Target, a GNAT family acetyltransferase from Haloquadratum walsbyi: MNTYRSSHPTDYPRLISLQQYLYSPSPRLLRTVVRTQKLGNCLVSTTQAADAVGYALWLTSTEQTDPRTSDLIEESKYCSDEDDKVHTDNINISNTDATANAHLAELVIHPTYRRQRRGFQLLNAVFTRLNSGTRLTLNVAVNNSPARALYETAGFNPVCRHEGFYQIETNNQTTELDAITYAKMIQQL

Starting nanobody (VHH), numbered sequentially: EVQLVESGGRLVRTGGSLRLSCAASGFSLSHALAGWFRQAPGKEREVVAAILGPANIKWHADFVKGRFTISRDNAKNTVYLQMNSLKPEDTAVYYCAALDLRNPYQEDPYWGQGTQVTVSS

Structure prediction before any mutation:
């Protein structure tokens, strides 16, 4: 049985509750995409009882990638901290082969349902909805080893590191966490 | 203090071009969903274009596709709207808005004061 469907505006209350399991949720982005169906797409993972237990939220650019470096330069400048010496792989991937850009903003599965394959199945469902030649990116906290393993298994490669990308509050203190940007070129065969 | 300050709105002739700027302070546009909205007299505010900072993903409404381009300069913490082939129907107050993606408690977008664009026949 198919356990995935496009979101409906009425899903928002359930999907927002799943954001508690994300490092850095974006409630307004989720609301915008789910309720207006603009700016992006949302795919919902459901049980056979139709309970929503996860979602993938991704955005696609409405213009083609500009290979004359404006988008690449801005991305490189964003990733050009001293730890970004490997971002040249990102430039090569984006500059030569990409015809479109997309970004996976959030991917979450309720902890009870994280056993195997739901995250991977959601990612694959996202891949099938993107045109060949799309460069799909995401950001993940450096210490989120399960998510990084999932993305690497799904064919993403790390392309840069962002110091202090996430700000996390605990016990009246704010701590910062680095993010790793991952990229995958979408190929439909 | 968070601020968004728009500039660049003015009177232009049909077919002309104009570039709007929105300078942000108090948060980083590189970690924000920023966008341009417009409101003509007697109409509801509508989204024109948006840019997702972490991935430089750009979205443009269908009614401006091919004519308007959103862009960003992270060094200046500024988002732009390049407006080409302007039509009288583009006459509106243009607003910059942003959601700080690092702030999960932000309920409403930050808004600028708006800048008037008038396109004459």
């Amino acid at each position: 049985m198919n356990t995935y469907r496009s979101s409906h505006p009425t899903d928002y209350p359930r999907l927002i509750s799943l954001q508690q399991y994300l490092y850095s949720p974006s409630p307004r982005l989720l609301r915008t995409v789910v309720r207006t169906q603009k700016l992006g797409n949302c795919l919902v993972s459901t049980t056979q009882a139709a309970d929503a237990v996860g979602y993938a939220l991704w955005l696609t650019s409405t213009e083609q990638t500009d290979p004359r470096t404006s988008d690449l330069i801005e991305e490189s400048k964003y990733c050009s901290d001293e730890d970004d010496k490997v971002h040249t792989d990102n430039i090569n991937i984006s500059n030569t082969d990409a015809t479109a850009n997309a970004h996976l903003a959030e991917l979450v599965i309720h902890p009870t349902y994280r056993r195997q394959r739901r995250g991977f199945q959601l990612l694959n469902a996202v891949f099938t909805r993107l045109n060949s030649g799309t460069r799909l990116t995401l950001n993940v906290a450096v210490n989120n080893s399960p998510a990084r393993a999932l993305y690497e298994t799904a064919g993403f490669n790390p392309v840069c590191r962002h110091e202090g990308f996430y700000q996390i509050e605990t016990n009246n203190q704010t701590t910062e966490l680095d993010a790793i940007t991952y990229a995958k070129m979408i190929q439909q065969l | 203090e968070v601020q968004l300050v728009e500039s660049g709105g003015r009177l232009v002739r049909t077919g002309g071009s104009l570039r709007l700027s929105c300078a942000a302070s108090g948060f980083s546009l590189s970690h924000a969903l920023a966008g341009w909205f417009r409101q003509a007299p007697g109409k509801e505010r509508e989204v024109v274009a948006a840019i997702l900072g972490p991935a430089n993903i750009k979205w443009h409404a269908d009614f401006v596709k091919g004519r308007f381009t959103i862009s960003r300069d992270n060094a200046k913490n500024t988002v732009y709207l390049q407006m080409n082939s302007l039509k009288p129907e583009d006459t509106a107050v243009y607003y910059c808005a942003a959601l700080d993606l690092r702030n999960p408690y932000q309920e409403d977008p930050y808004w600028g004061q708006g800048t008037q664009v008038t396109v004459s026949s």

All structures and effects reported here were computed by structure prediction rather than measured.

## Trial 1: Lys58

The change p.Lys58Arg exchanged one basic CDR2 side chain for another. Lys58 had no assignable contacts, because the starting binder could not be placed reliably on the target. With the change introduced, predicted affinity held steady. Placement remained uncertain, and the starting design stayed the running best.

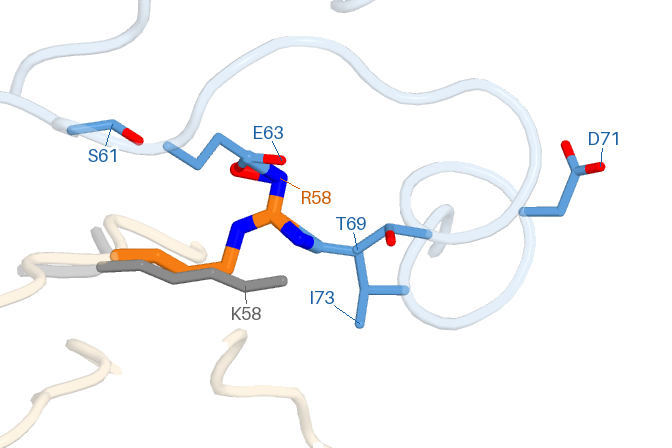
The site of p.Lys58Arg, with the old side chain in gray, the new one in orange, and target Ser61, Glu63 and Ile73 in blue. Only one of the repeated predictions is pictured each time, with dashes for its possible hydrogen bonds; the text follows the consensus of the predictions, so the two can differ.

## Trial 2: Ile57

In p.Ile57Arg, a hydrophobic CDR2 residue with undetermined contacts became long and charged. Following this change, the target was predicted to be bound worse than by the running best. No dependable binding geometry was available to explain the loss, and Ile57 was retained.

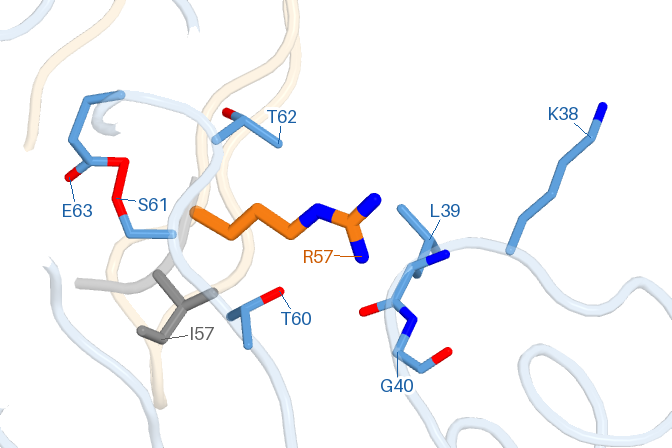
The change p.Ile57Arg beside target Lys38, Leu39, Thr60 and Ser61.

## Trial 3: Trp59 and Pro109

The pair p.Trp59Pro/p.Pro109Asp removed an aromatic side chain from CDR2 and added an acid to CDR3. Neither original residue had known partners. Relative to the running best, the pair gave an equivalent predicted binder. The complex was still poorly defined, so the tie said little about either position, and neither change was kept.

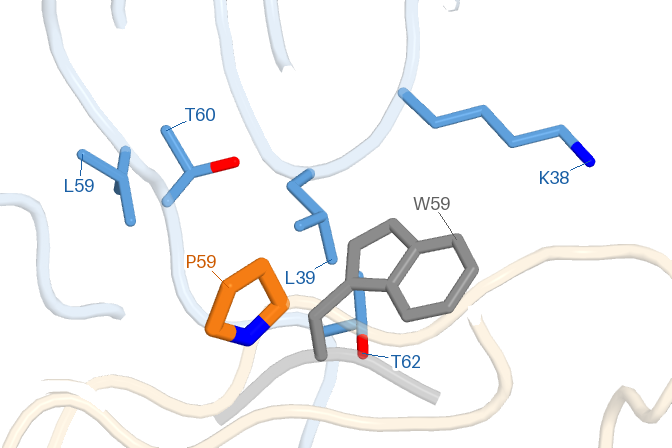
The change p.Trp59Pro with target Lys38, Leu39, Leu59 and Thr62.

## Trial 4: Ala55

The change p.Ala55Leu enlarged a small CDR2 residue whose contacts were likewise unresolved. When it was made, modelled binding to the target went down. Limited room was a possible cause, although the variant's placement was too uncertain to show it. Alanine was kept.

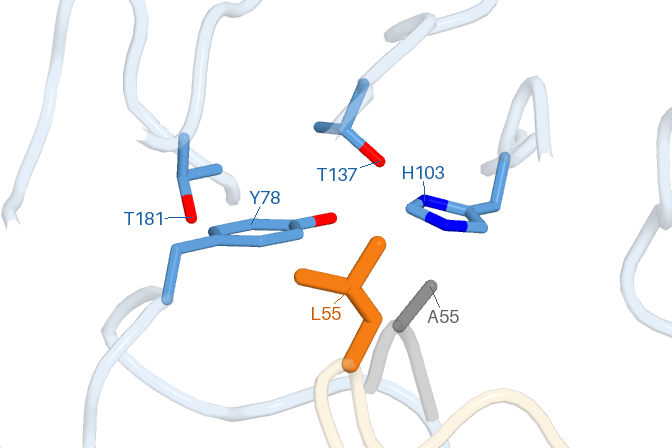
The change p.Ala55Leu among target Tyr78, His103, Thr137 and Thr181.

## Trial 5: Asp108

In CDR3, p.Asp108Ser replaced an acid that had no established contacts with a small, neutral residue. With this change introduced, the predicted affinity of the binder for the target rose, and the variant became the running best. The binder now took up a well-defined position, in which Ser108 only grazed target Arg28. That marginal contact did not explain the gain, particularly as an acid would ordinarily suit a neighboring arginine.

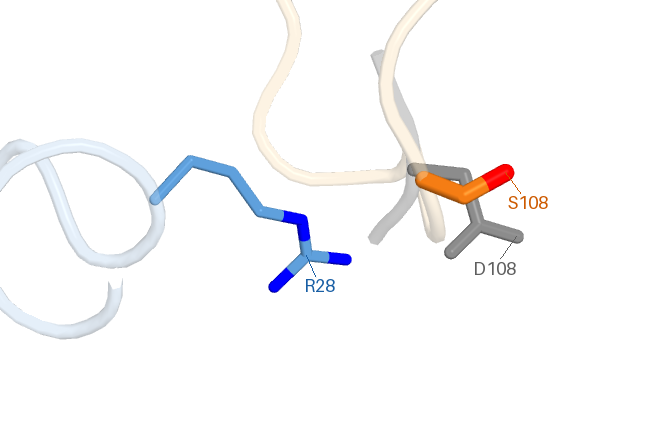
The change p.Asp108Ser with target Arg28.

## Trial 6: Ile57

The change p.Ile57Val trimmed one carbon from a CDR2 side chain that rested against target Leu59, Thr60, Ser61, Asn101, Ala102 and His103. Following the change, the target was expected to be bound worse than by the running best. The binder also lost its defined placement. Because both the smaller valine and the charged arginine had fared poorly, this largely strand-formed surface probably required the full nonpolar shape of isoleucine, which was retained.

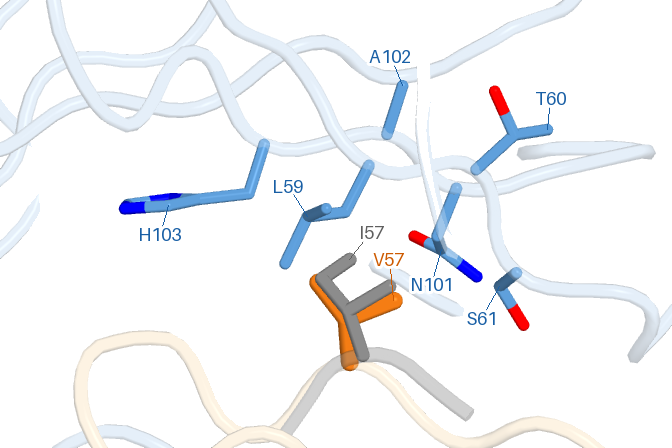
The change p.Ile57Val with target Leu59, Thr60, Ser61, Asn101, Ala102 and His103.

## Trial 7: Ser30

In CDR1, p.Ser30Arg lengthened a residue that had made no consistent contact with the target. Relative to the running best, the variant was an equivalent binder in the prediction. Arg30 just reached target Tyr78 as the binder shifted, apparently too light a contact to matter. The change was not adopted.

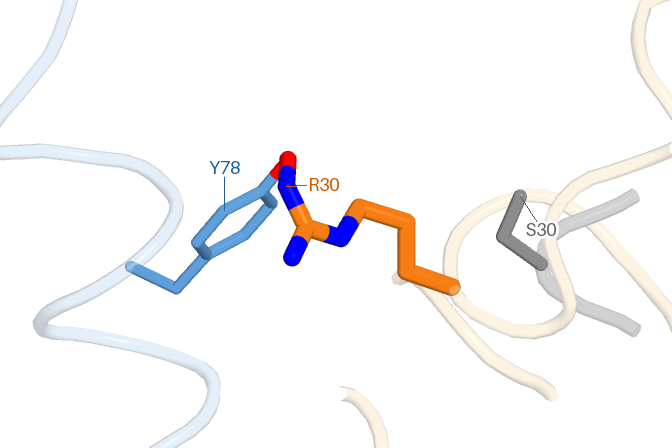
The change p.Ser30Arg beside target Tyr78.

## Trial 8: Ala55 and Arg102

The pair p.Ala55Arg/p.Arg102His altered two loops. In CDR2, Ala55 had sat against target His103; in CDR3, Arg102 had hydrogen-bonded to the backbone of target Gly164 and lain against Gln167. When both changes were made, predicted binding dropped sharply, and the pair was discarded. The binder could no longer be placed reliably. Crowding at position 55 would agree with the leucine result, and histidine may have been too short to reach the target backbone, but the two effects could not be separated.

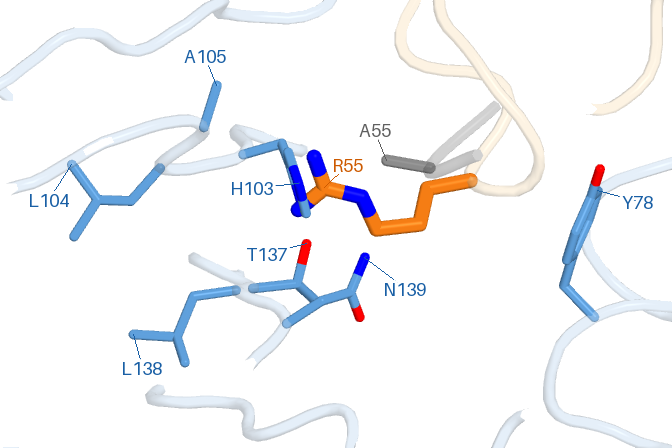
The change p.Ala55Arg, with the variant laid onto the earlier design's pose, near target Tyr78, His103, Ala105 and Asn139.

## Trial 9: Asn56

The change p.Asn56Leu removed a CDR2 amide that had contacted target Glu74 and hydrogen-bonded to Glu75. With leucine introduced, computed affinity held steady, and the running best stood.

Leu56 only brushed Glu74, and the binder moved. Its His31 gained a hydrogen bond to the backbone of target Phe165, while its Leu101 gained a main-chain hydrogen bond with target Arg28 and contact with Leu29. Meanwhile, binder Leu52 and Ile57 parted from target His103 and Asn101, respectively, and binder Lys58 lost its main-chain bond with target Thr62. These gains and losses plausibly cancelled.

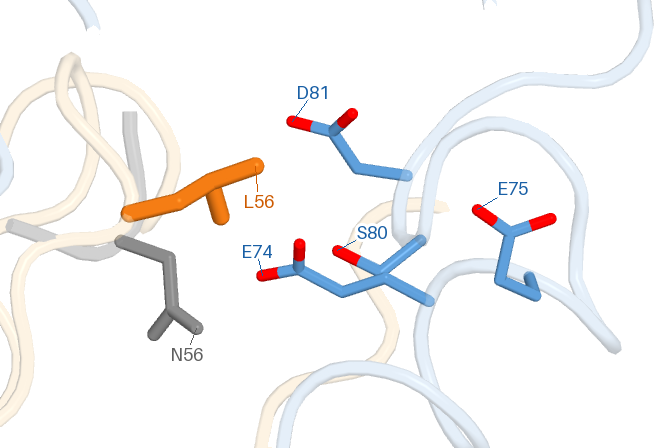
The change p.Asn56Leu with target Glu74, Glu75, Ser80 and Asp81.

## Trial 10: Asn56

In p.Asn56Arg, a positive charge replaced the same amide beside target Glu74 and Glu75. Following the change, the target was predicted to be bound about as well as by the running best. The binder shifted, and Arg56 lay against Glu75 in a salt bridge. An ion pair with this loop may have been worth no more than the contacts it replaced, and Asn56 stayed.

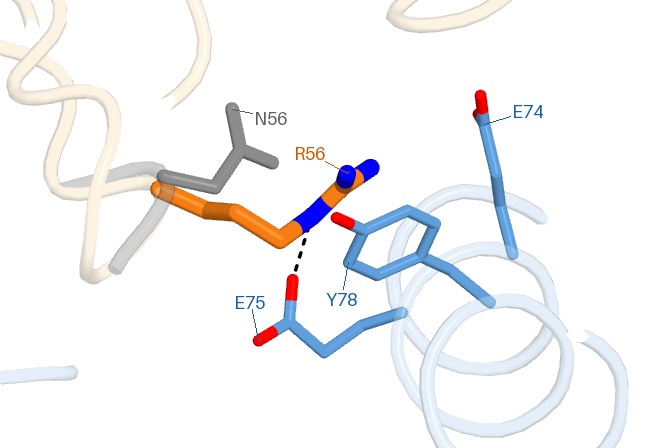
The change p.Asn56Arg near target Glu74, Glu75 and Tyr78.

## Trial 11: Ser30 and Tyr105

The pair p.Ser30Arg/p.Tyr105Arg put arginines into CDR1 and CDR3. Ser30 had lacked a stable partner, and Tyr105 had only skimmed target Glu169. Relative to the running best, the pair made a better predicted binder, and both changes were carried forward.

In the repositioned complex, Arg30 lay against target Tyr78 and hydrogen-bonded to its backbone, while Arg105 formed a salt bridge with Glu169. Since p.Ser30Arg alone had been neutral, the gain appeared to need Arg105, perhaps for its charge pairing. Whether it also needed Arg30 was not tested.

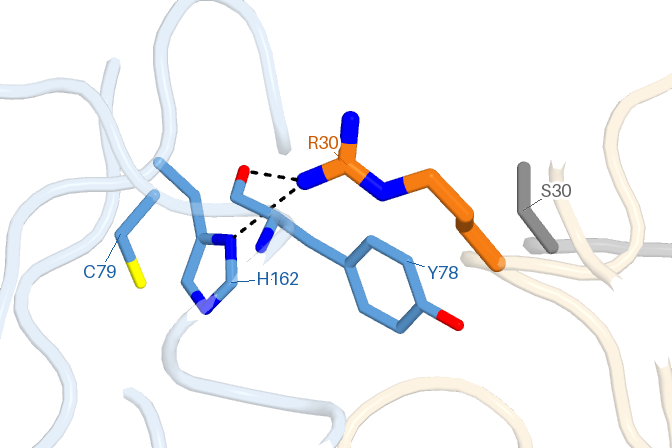
The change p.Ser30Arg with target Tyr78, Cys79 and His162.

## Trial 12: Trp59

The change p.Trp59Met put a flexible chain in place of a CDR2 indole that had rested on target Leu39 and Thr62. When it was made, modelled binding went down, so Trp59 was kept.

Met59 contacted target Leu59 instead, and the binder moved. Binder Ile57 lost contact with target Leu59 and Thr60, and binder Arg30 no longer lay against target Tyr78. New polar links, from binder Arg30, His31 and Arg72 to target Asp81, Phe165 and Asp83, respectively, did not compensate. The broad ring probably helped seat CDR2, a role that could have been hidden when proline was tried in a binder that lacked a defined position.

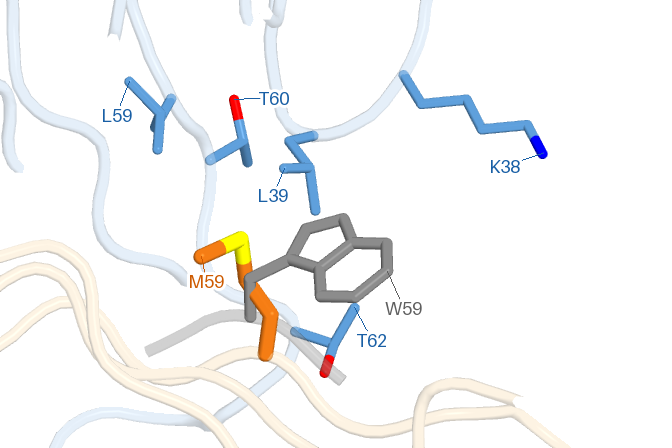
The change p.Trp59Met among target Leu39, Leu59, Thr60 and Thr62.

## Trial 13: Leu99

In CDR3, p.Leu99Gln introduced a polar side chain where leucine had leaned on target Arg28. With this change in place, predicted affinity was essentially unaltered. Gln99 maintained the contact, suggesting that it did not depend on a strictly hydrophobic residue. The running best was unchanged.

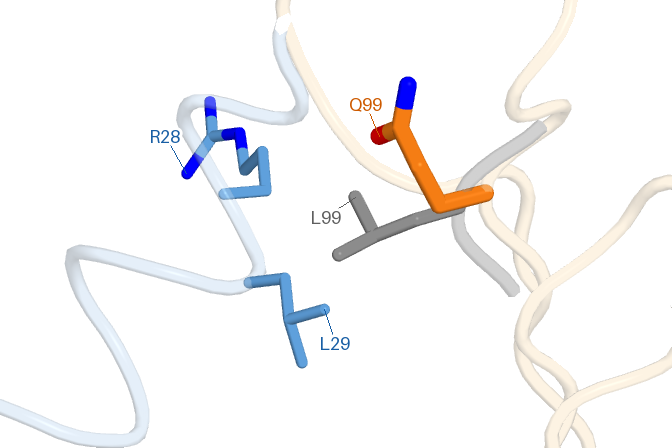
The change p.Leu99Gln beside target Arg28 and Leu29.

## Trial 14: Leu52

The change p.Leu52Tyr placed an aromatic ring at a CDR2 position that had contacted target Leu59 and His103. Following the change, the target was predicted to be bound far better than by the running best, which this variant replaced.

Tyr52 kept both contacts and also reached target Leu29 as the binder adjusted its position. The longer, flat side chain probably filled space between the strand residues and the helix bearing Leu29, burying more nonpolar surface than leucine could.

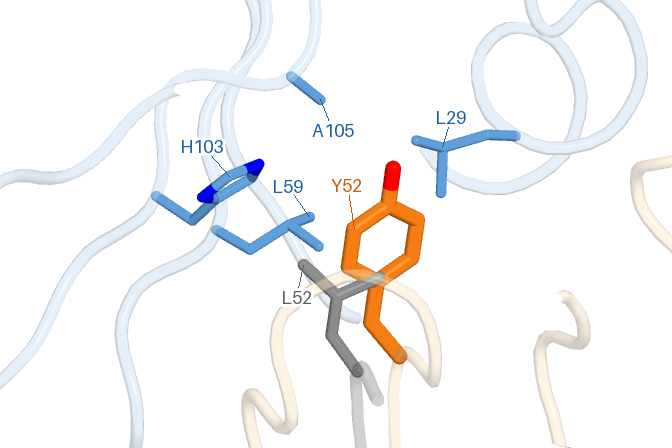
The change p.Leu52Tyr with target Leu29, Leu59, His103 and Ala105.

## Trial 15: Lys58

The change p.Lys58Gln neutralized a CDR2 residue that had formed a salt bridge with target Glu63 and, through its backbone, hydrogen bonds with target Ser61 and Thr62. Relative to the running best, the result was an equivalent computed binder, and it was not adopted. Gln58 lost the salt bridge but preserved both backbone bonds. Together with the neutral arginine variant, this suggested that the main chain mattered more here than the side chain.

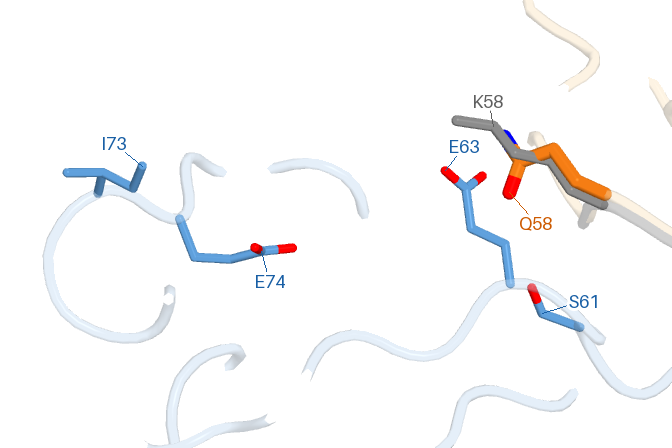
The change p.Lys58Gln near target Ser61, Glu63, Ile73 and Glu74.

## Trial 16: Asn103

In p.Asn103Asp, a CDR3 residue with no persistent target contact acquired a negative charge. When this change was made, predicted binding stayed put. Asp103 found no partner either, which probably explained why the charge was tolerated. The running best was retained.

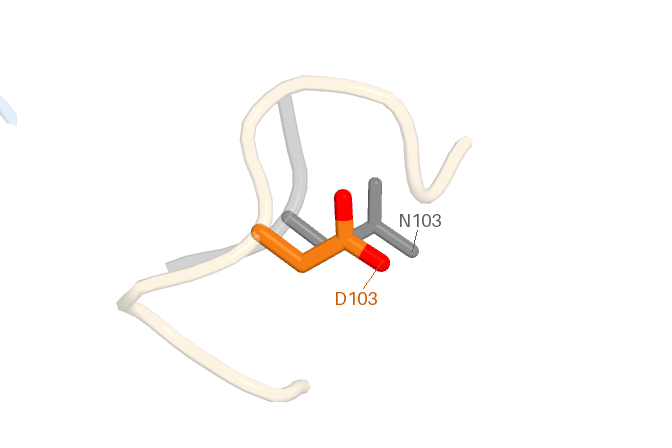
The change p.Asn103Asp, with no target residue close enough to be drawn.

## Trial 17: Asn103

The change p.Asn103Gln extended the same unengaged amide by one carbon. With glutamine introduced, modelled affinity held steady, and the change was not kept. Gln103 still had no lasting contact, but the binder shifted. Its Arg30 and Lys58 formed salt bridges with target Asp81 and Asp84, respectively, and its Ser71 met Asp84. These additions to an acidic stretch of the target brought no evident benefit.

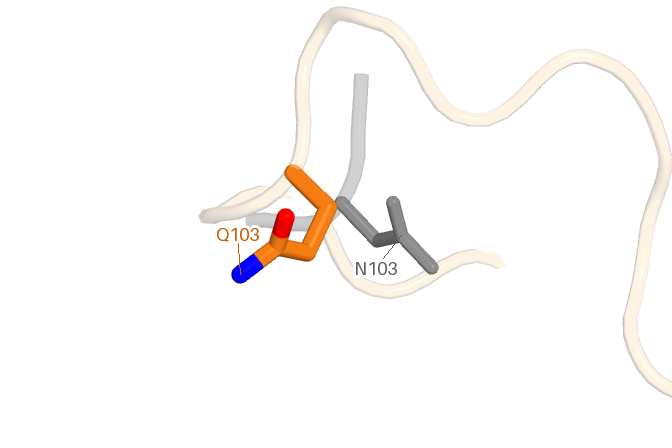
The change p.Asn103Gln, with no target residue near enough to appear.

## Trial 18: His31 and Arg102

The pair p.His31Arg/p.Arg102Tyr altered two residues facing one target segment. In CDR1, His31 had rested on target Phe165; in CDR3, Arg102 had hydrogen-bonded to the backbone of target Gly164 and Phe165 and contacted Gln167. Following these changes, the target was expected to be bound worse than by the running best, and neither was kept.

Arg31 hydrogen-bonded to Gln167, and Tyr102 lay against target Phe165 and Tyr166. Aromatic contact may have been a poor substitute for arginine's bonds to the backbone, although the loss of His31 could equally have contributed.

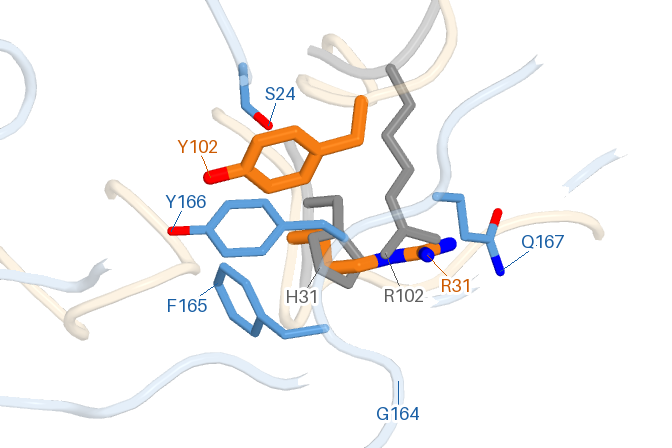
The pair p.His31Arg/p.Arg102Tyr with target Gly164, Phe165, Tyr166 and Gln167.

## Final design and target preferences

The overall best design came from trial 14 and carried p.Ser30Arg/p.Leu52Tyr/p.Tyr105Arg/p.Asp108Ser. It was predicted to bind far better than the starting nanobody, with a confidently modelled interface.

Final sequence: EVQLVESGGRLVRTGGSLRLSCAASGFSLRHALAGWFRQAPGKEREVVAAIYGPANIKWHADFVKGRFTISRDNAKNTVYLQMNSLKPEDTAVYYCAALDLRNPRQESPYWGQGTQVTVSS

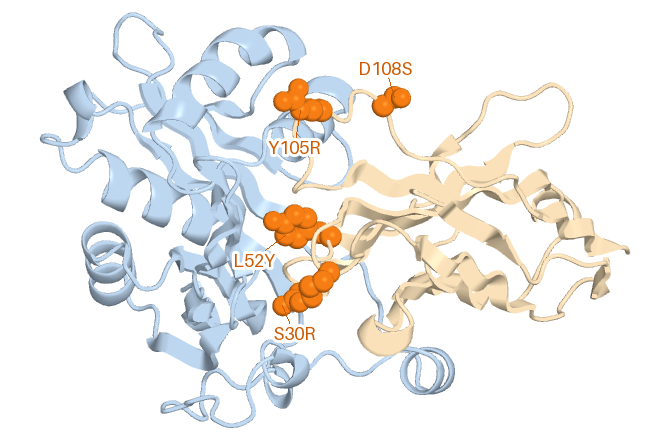
The final complex, with the target in pale blue, the binder in pale orange, and the side chains that differ from the start as orange spheres.

CDR2 carried most of the modelled interface, centered on target Leu59 and His103. The predictions favored tyrosine at binder position 52, reaching target Leu29; isoleucine at 57, lying across the strands; a small residue at 55; and tryptophan at 59, against target Leu39. Position 58 made backbone hydrogen bonds and tolerated the loss of its charge. Framework residues His60, Lys65, Thr69 and Ser71 extended the contact surface but were not varied.

A second patch joined binder His31, Pro54 and Arg102 to the target segment around Phe165. The predictions favored keeping His31 and Arg102, although each was changed only in a pair. They also favored serine over aspartate at 108 and the arginine pair at 30 and 105, yet none of these three held a steady contact in the final complex. Positions 56, 99 and 103 tolerated the substitutions tried.

The predictions argued against enlarging Ala55, shortening or charging Ile57, and exchanging Trp59 for a flexible chain, and extra salt bridges did not reliably help. Above all, they favored close-fitting nonpolar and aromatic side chains in CDR2 against the target's strands and the neighboring Leu29 and Leu39.